# Designing a minibinder against a phage head-tail adaptor

The target was a phage head-tail adaptor from Selenomonadales, or possibly one domain of it.

Target sequence: MIIGRMKWRITLLRPVKTPDGMGGSKTTYQPVGKVWAEFRNPNVKEIPAVGTVVGDLVRLMSIRRRTDIKRGWRAQNEGRTYDVLHTYDIDRETTVIVCREVVY

The site included a target loop around Pro42, Asn43 and Val44, a largely nonpolar helical stretch from Glu46 to Val54, and a strand surface around Tyr88, with the positively charged Arg71 nearby. The binder, a helical protein of 68 residues, met this site with helices 1 and 3.

Starting design: QEEYERAVGRLARRFKSEGPSRALLRALRRQHREVKRDRRGNPAIRKELLAILMVLIDENEERLAAQQ

A model of the two together, with the target as the first chain:
């Protein structure tokens, strides 16, 4: 699929650690808002094979730039949940989310 | 910058064909340091290469830990 052709509505989820009553903690996820995201392929011109290998492991989503999303957050779209692994600001207006689908 | 793209491509293909290994993990980490140090060229491509390398490093580490 050619990049930038589809827009997805995703819900961003922030991890929250809460005491579990046993001296440890558990992670739950708090919705923080919904944003538009575009599916993105890596922009590595010389080696399309990198895109294939990466596409088997993760999804890349572009959203409007923000500084709060980081490793450990989740994104949710139409019953699918994604763990955020890495983020980077590719330019002044855009943050790319590198994520992996959670398989239950 | 094209040489970094080719090097990352070779590492990605190696990962797909050979699976995880400590040797591959060392090569990925070295490549990540080299790309991070060299700020010349297109910054968007540099950031994407670093992200790709982190994905491959994370996956290598995860699979190696599961073999324990």
């Amino acid at each position: 699929m050619i990049i930038g052709r589809m827009k997805w509505r995703i819900t961003l989820l922030r991890p929250v650690k809460t005491p579990d009553g046993m001296g440890g903690s558990k992670t739950t996820y708090q919705p923080v808002g919904k944003v538009w995201a575009e599916f993105r392929n890596p922009n590595v011109k010389e080696i399309p094979a990198v895109g294939t290998v990466v596409g088997d492991l993760v999804r890349l989503m572009s959203i409007r730039r923000r500084t709060d999303i980081k490793r450990g957050w989740r994104a949710q779209n139409e019953g699918r949940t994604y763990d955020v692994l890495h983020t980077y600001d590719i330019d002044r207006e855009t943050t790319v989310i590198v994520c992996r689908e959670v398989v239950y | 910058q094209e040489e970094y793209e080719r090097a990352v491509g070779r590492l990605a293909r190696r990962f797909k064909s050979e699976g995880p290994s400590r040797a591959l993990l060392r090569a990925l980490r070295r490549q990540h340091r080299e790309v991070k140090r060299d700020r010349r060229g297109n910054p968007a491509i540099r950031k994407e290469l670093l992200a790709i390398l982190m994905v491959l490093i994370d996956e290598n580490e995860e699979r190696l830990a599961a073999q324990q």

All structures and binding outcomes here were predicted by computer rather than measured. Each trial modified the running best, and its substitutions were carried forward only if the prediction improved.

## 1. Y4H/G9L/R13A

In binder helix 1, Tyr4 had no stable target contact, Gly9 grazed target Ile47 and Val50, and Arg13 rested on target Ala49. Together, the changes were predicted to decrease the binder's affinity. Leu9 packed against target Ile47 and Val50, while His4 and Ala13 made no lasting contact. No single substitution could be blamed from this trial, and the starting design remained the running best.

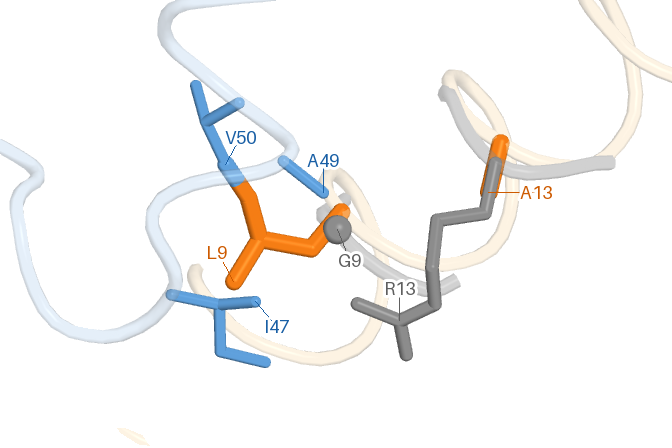
G9L and R13A are shown near target Ile47, Ala49 and Val50, with old side chains gray, new ones orange and target residues blue. Throughout, dashed lines are the polar contacts of just the one model drawn; the text counts only contacts that most of the models share.

## 2. G9L

Binder Gly9, which only skimmed target Ile47 and Val50, was replaced on its own. G9L was predicted to improve binding greatly, giving a new running best. The binder shifted, bringing Leu9 against target Glu46, Ala12 against target Ala49 and Phe15 against target Val53. Leucine offers more packing surface than glycine and favors a helix, and either property may have helped. By implication, Y4H, R13A or both had caused the earlier loss.

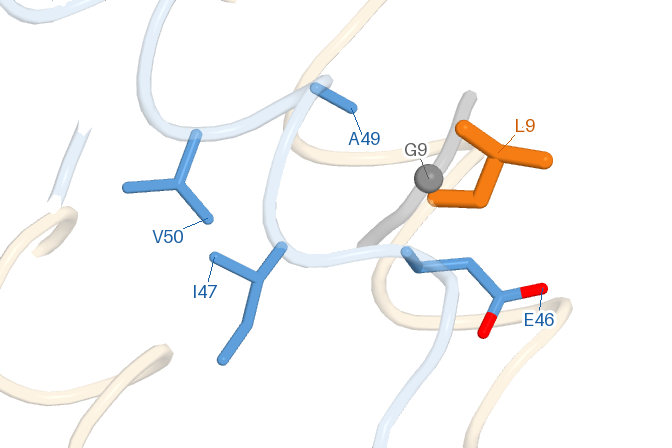
G9L is shown with target Glu46, Ile47, Ala49 and Val50.

## 3. Q31A

Gln31, in binder helix 2, had no persistent contact with the target. In the model, Q31A rendered the binder far less sticky. Ala31 also stayed clear of the target, yet the pose moved and binder Phe15 left target Val53. Contacts at position 31 did not explain the loss.

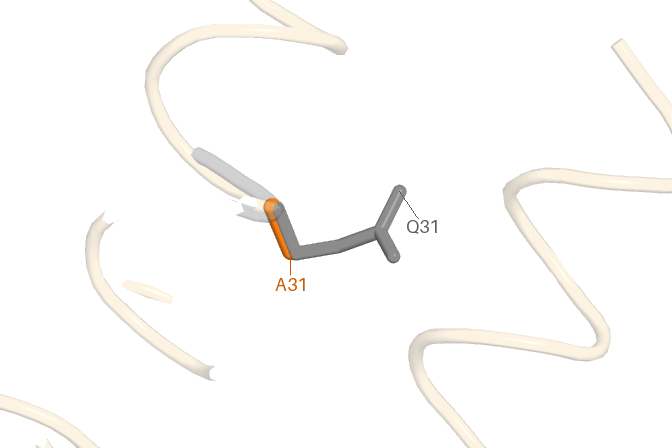
Q31A is shown with the old binder laid onto the new pose and no target residue close enough to draw.

## 4. I52V

Ile52, in binder helix 3, nestled against target Val44, Ile47 and Val50. The I52V change sharply decreased predicted affinity. In a shifted pose, Val52 touched target Val50 and Val54 instead. Isoleucine's extra carbon probably helped it span the target's loop and helix.

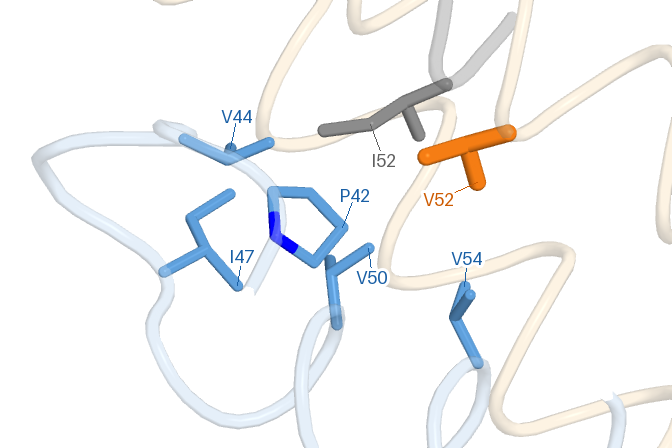
I52V is shown among target Pro42, Val44, Ile47, Val50 and Val54.

## 5. E59M

Glu59, in binder helix 3, formed a salt bridge with target Arg71. E59M was expected to impair binding severely. Met59 lay against target Leu57, and binder Asp58 paired with target Arg71. Neither contact apparently made up for the original charge pair.

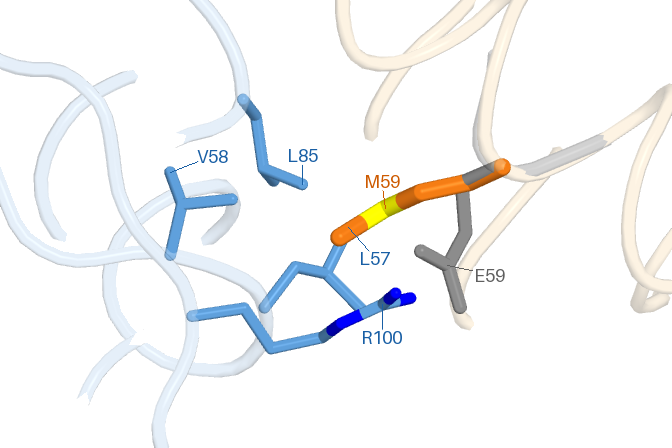
E59M is shown near target Leu57, Val58, Leu85 and Arg100, with the old binder overlaid on the new pose.

## 6. K16L

Lys16, in binder helix 1, leaned on target Thr52. As modelled, K16L left the binder much less sticky. The pose changed, with Leu16 meeting target Val53 and binder Phe15 losing that contact. The new nonpolar pairing may have come at the cost of a better placement of helix 1.

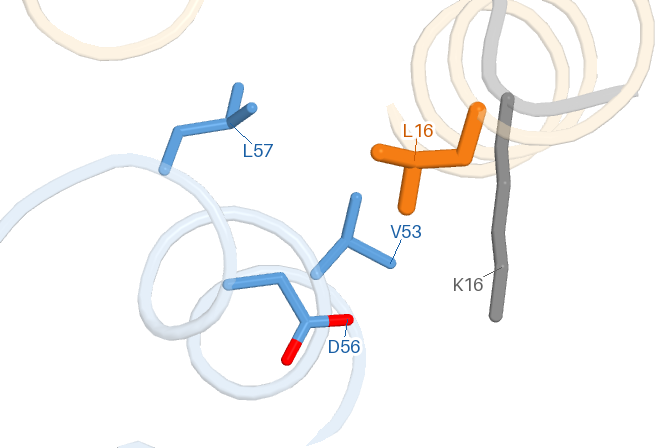
K16L is shown near target Val53, Asp56 and Leu57, with the old binder overlaid on the new pose.

## 7. M54R/E59Q/R63G

Along binder helix 3, Met54 touched target His86, Glu59 paired with target Arg71, and Arg63 hydrogen-bonded to the backbone of target Val53. The combined change greatly decreased computed affinity. The binder could not be placed reliably, so its new contacts were unknown. A more positive surface near target Arg71 or a helix loosened by glycine might have contributed.

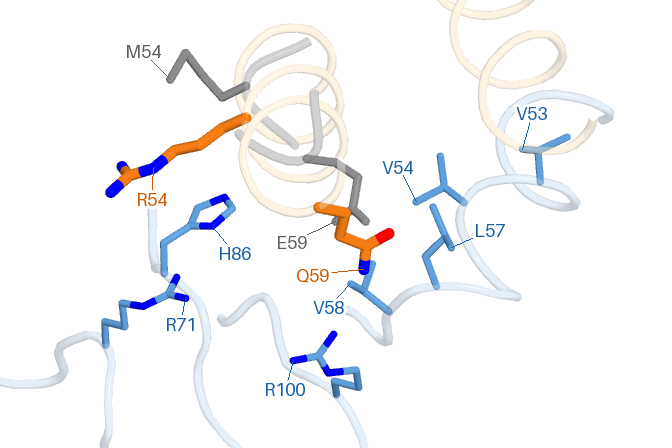
E59Q and M54R are shown with target residues including Val53, Arg71, His86 and Arg100.

## 8. F15L/K47R/E59S

Binder Phe15 rested on target Val53. In helix 3, Lys47 lay across target Tyr88 and Ile90, hydrogen-bonding to the latter's backbone, and Glu59 paired with target Arg71. F15L/K47R/E59S was predicted to impair binding greatly. Leu15 retained target Val53, but Arg47 kept only target Tyr88, and Ser59 hardly reached target Arg71. The lost hydrogen bond and salt bridge were plausible causes, though their effects could not be separated.

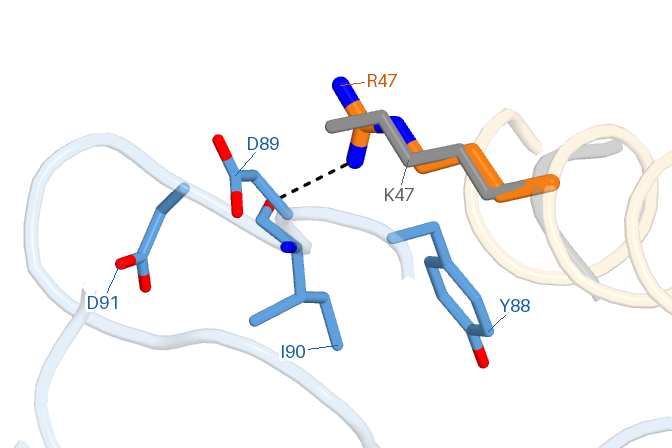
K47R is shown beside target Tyr88, Asp89, Ile90 and Asp91.

## 9. E48D

Glu48, in binder helix 3, fitted against target Pro42, Asn43 and Val44, hydrogen-bonding to the backbone of the last two and to the Asn43 side chain. In the prediction, E48D made the binder far less sticky. The pose shifted, and Asp48 gained a salt bridge to target Arg40 and a hydrogen bond to target Tyr88. Of the original hydrogen bonds, only that to the Asn43 backbone survived. Since the charge was unchanged, glutamate's longer reach probably mattered.

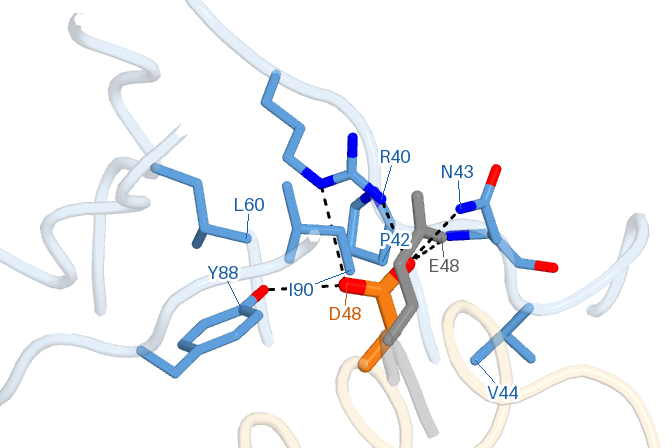
E48D is shown with target residues including Arg40, Pro42, Asn43, Val44 and Tyr88.

## 10. E62R

Glu62, in binder helix 3, made a second salt bridge to target Arg71. The E62R change strongly decreased predicted affinity. The binder moved, and Arg62 sat near target Arg100. Reversing the charge likely exchanged attraction for repulsion.

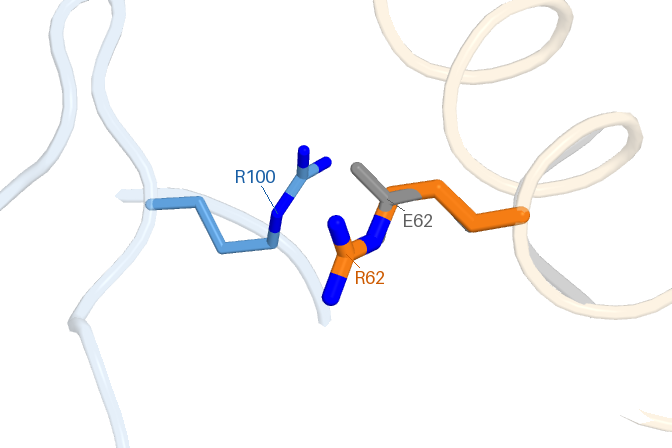
E62R is shown near target Arg100, with the old binder overlaid on the new pose.

## 11. K16A

Binder Lys16, which contacted target Thr52, was changed to alanine. K16A was computed to impair binding severely. Ala16 had no stable target contact, and the pose shifted. With leucine also disfavored, lysine's length or charge seemed to help position helix 1.

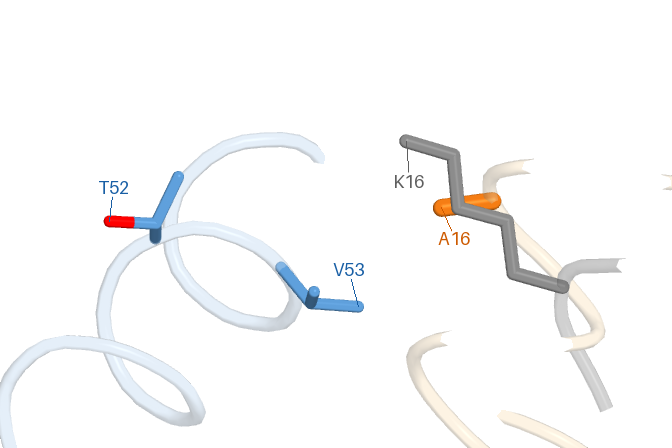
K16A is shown beside target Thr52 and Val53.

## 12. V55F

Val55, in binder helix 3, sat against target Leu85. V55F rendered the modelled binder much less sticky. Phe55 kept that contact and added target Val50 and Val54, but binder Ala12 left target Ala49 and binder Arg63 lost its hydrogen bond to target Val53. The ring may have been too bulky for the surrounding interface to close.

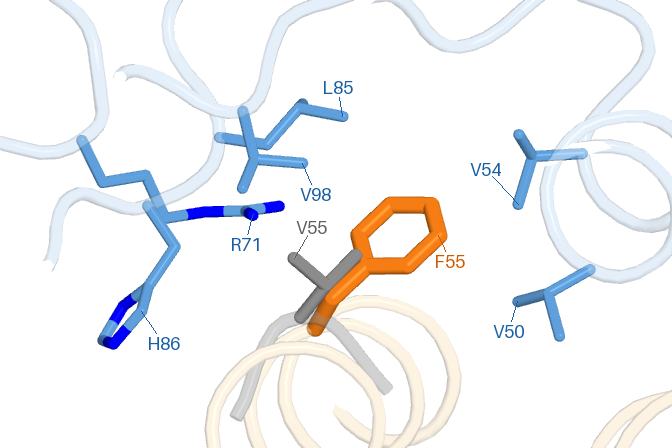
V55F is shown with target residues including Val50, Val54 and Leu85.

## 13. E59F

Binder Glu59, the charge partner of target Arg71, became phenylalanine. This change was predicted to decrease affinity greatly. Phe59 settled against target Leu57, Val58 and Arg100 in an altered pose. As with methionine, added packing appeared to be a poor trade for the salt bridge.

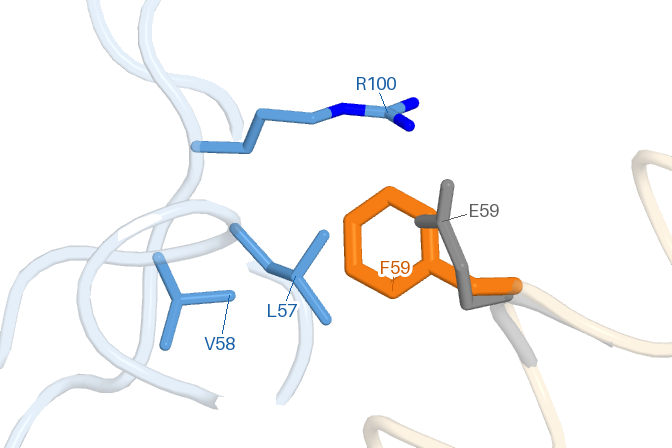
E59F is shown near target Leu57, Val58 and Arg100, with the old binder overlaid on the new pose.

## 14. A51V

Ala51, in binder helix 3, lay against target Tyr88. A51V was expected to impair binding substantially. Val51 still touched the tyrosine, but helix 1 changed partners, with Ala12 moving from target Ala49 to target Val53. A branched side chain possibly needed more room than this spot allowed, and valine also suits helices less well than alanine.

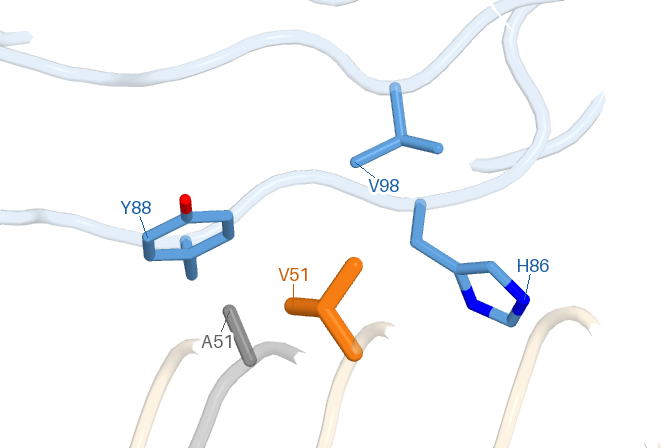
A51V is shown beside target His86, Tyr88 and Val98.

## 15. I45E

Ile45, in binder helix 3, lightly brushed target Asn43 and Val44. In the model, I45E made the binder far less sticky. Glu45 only grazed target Asn43, while binder Ala12, Phe15 and Lys16 lost their previous partners. The small local change did not readily explain so large an effect.

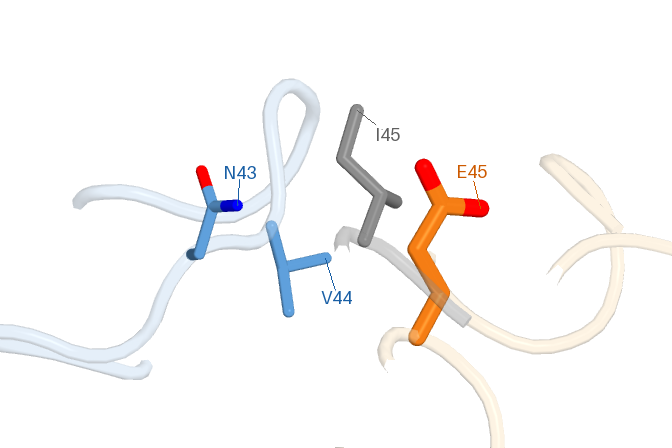
I45E is shown beside target Asn43 and Val44.

## 16. E5D/A12H/D58S

Binder Glu5 touched target Val44 and lay near the like-charged target Glu46. Binder Ala12 rested on target Ala49, and binder Asp58 on target Arg71. Together, the changes sharply decreased computed affinity. In a new pose, Asp5 hydrogen-bonded to the backbone of target Ala49 and Val50, His12 engaged target Val53, Asp56 and Leu57, and Ser58 scarcely reached target Arg71. The new bonds apparently did not repay the lost packing, though no one substitution could be singled out.

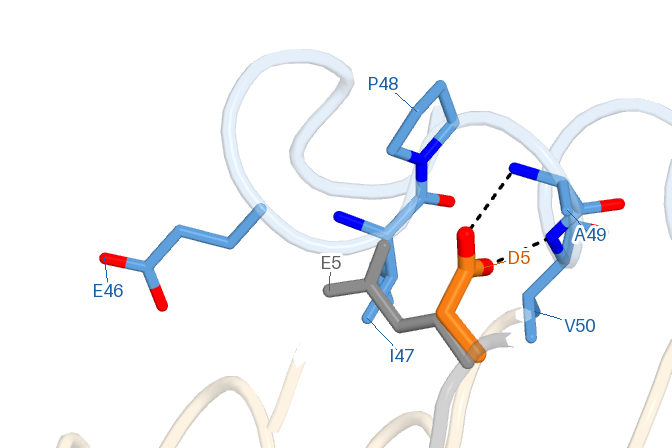
E5D is shown near target Glu46 through Val50, with the old binder overlaid on the new pose.

## 17. E5Y/L49V/E59Y

Binder Glu5 and Leu49 both contacted target Val44, while binder Glu59 paired with target Arg71. E5Y/L49V/E59Y was predicted to impair binding severely. As the pose moved, Tyr5 met target Asn43, Ile47 and Val50, Val49 lost touch with the target, and Tyr59 reached target Leu57 and Arg100. Loss of the salt bridge again offered a possible reason, but any of the three substitutions could have contributed.

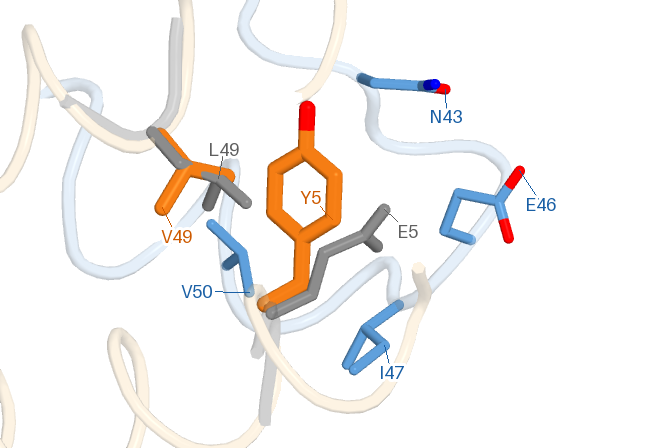
E5Y and L49V are shown near target Asn43, Glu46, Ile47 and Val50, with the old binder overlaid on the new pose.

## 18. E3P/A44V/I45V

Glu3, in binder helix 1, had no lasting target contact. In helix 3, Ala44 skimmed target Asn43, and Ile45 skimmed target Asn43 and Val44. As modelled, these substitutions rendered the binder stickier, and all three joined the running best. Binder Val44 packed against target Ile90, and binder Lys47 added a hydrogen bond to the backbone of target Asp89. Pro3 stayed off the target, and Val45 remained marginal. A closer fit to the target strand was a plausible reason, although no substitution was tested alone.

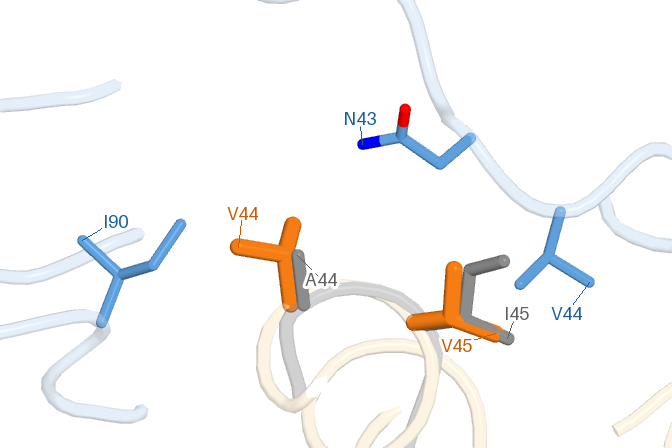
A44V and I45V are shown with target Asn43, Val44 and Ile90.

## 19. R13A

In the running best, Arg13 of binder helix 1 had no stable target contact. The R13A change was predicted to decrease affinity and was not kept. Ala13 made no lasting contact either, so contacts did not explain the result. Arginine may have stabilized the binder itself or contributed longer-range attraction.

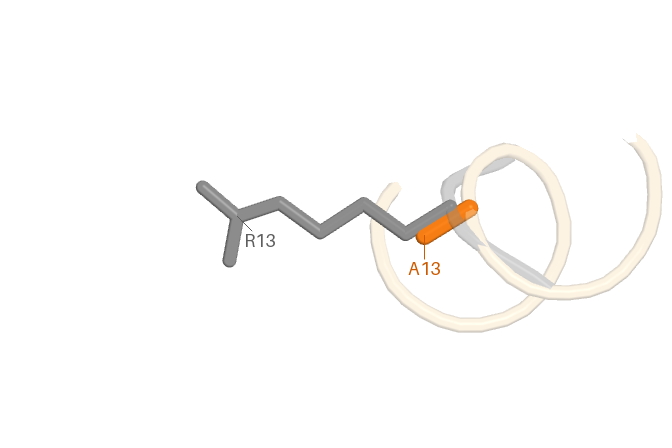
R13A is shown with no target residue close enough to draw.

## What the target wanted from a binder

The best design overall came from trial 18 and carried E3P/G9L/A44V/I45V. It was predicted to bind far better than the starting design, with a confidently modelled interface.

Final design: QEPYERAVLRLARRFKSEGPSRALLRALRRQHREVKRDRRGNPVVRKELLAILMVLIDENEERLAAQQ

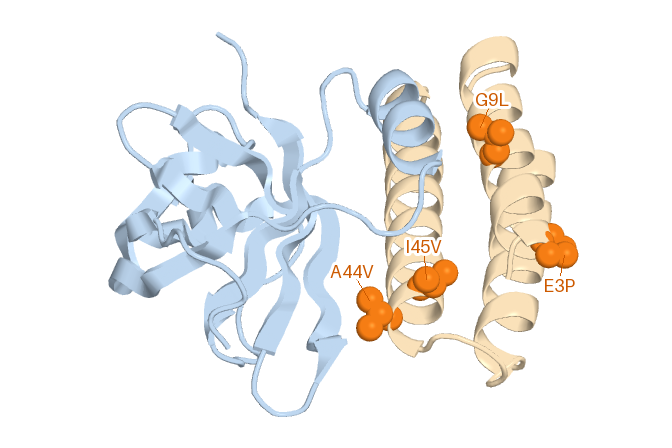
The final complex is shown with the target pale blue, the binder pale orange and side chains that differ from the start as orange spheres.

The predictions favored closely sized nonpolar side chains along binder helix 3: small Ala51 against target Tyr88, Ile52 across target Val44, Ile47 and Val50, and compact Val55 against target Leu85. Valine at binder position 44 added packing on target Ile90, though it was favored only as part of a group.

Around this core, they favored polar side chains with suitable reach and charge. Binder Glu48 hydrogen-bonded to the target loop, binder Lys47 bonded to the strand backbone, and the acidic binder residues Glu59 and Glu62 paired with target Arg71. On helix 1, leucine at position 9 gave the only gain traced to a single substitution, in a pose that set binder Ala12, Phe15 and Lys16 against target Ala49, Val53 and Thr52, respectively.

The predictions disfavored shortening binder residues 16, 48 or 52, enlarging 51 or 55, removing the negative charge at 59 or 62, and introducing one at 45. They also favored keeping binder Arg13 and Gln31 over alanine, despite their lack of direct contacts. Extra contacts at one position often accompanied weaker predicted binding when the established fit of the two helices was disturbed.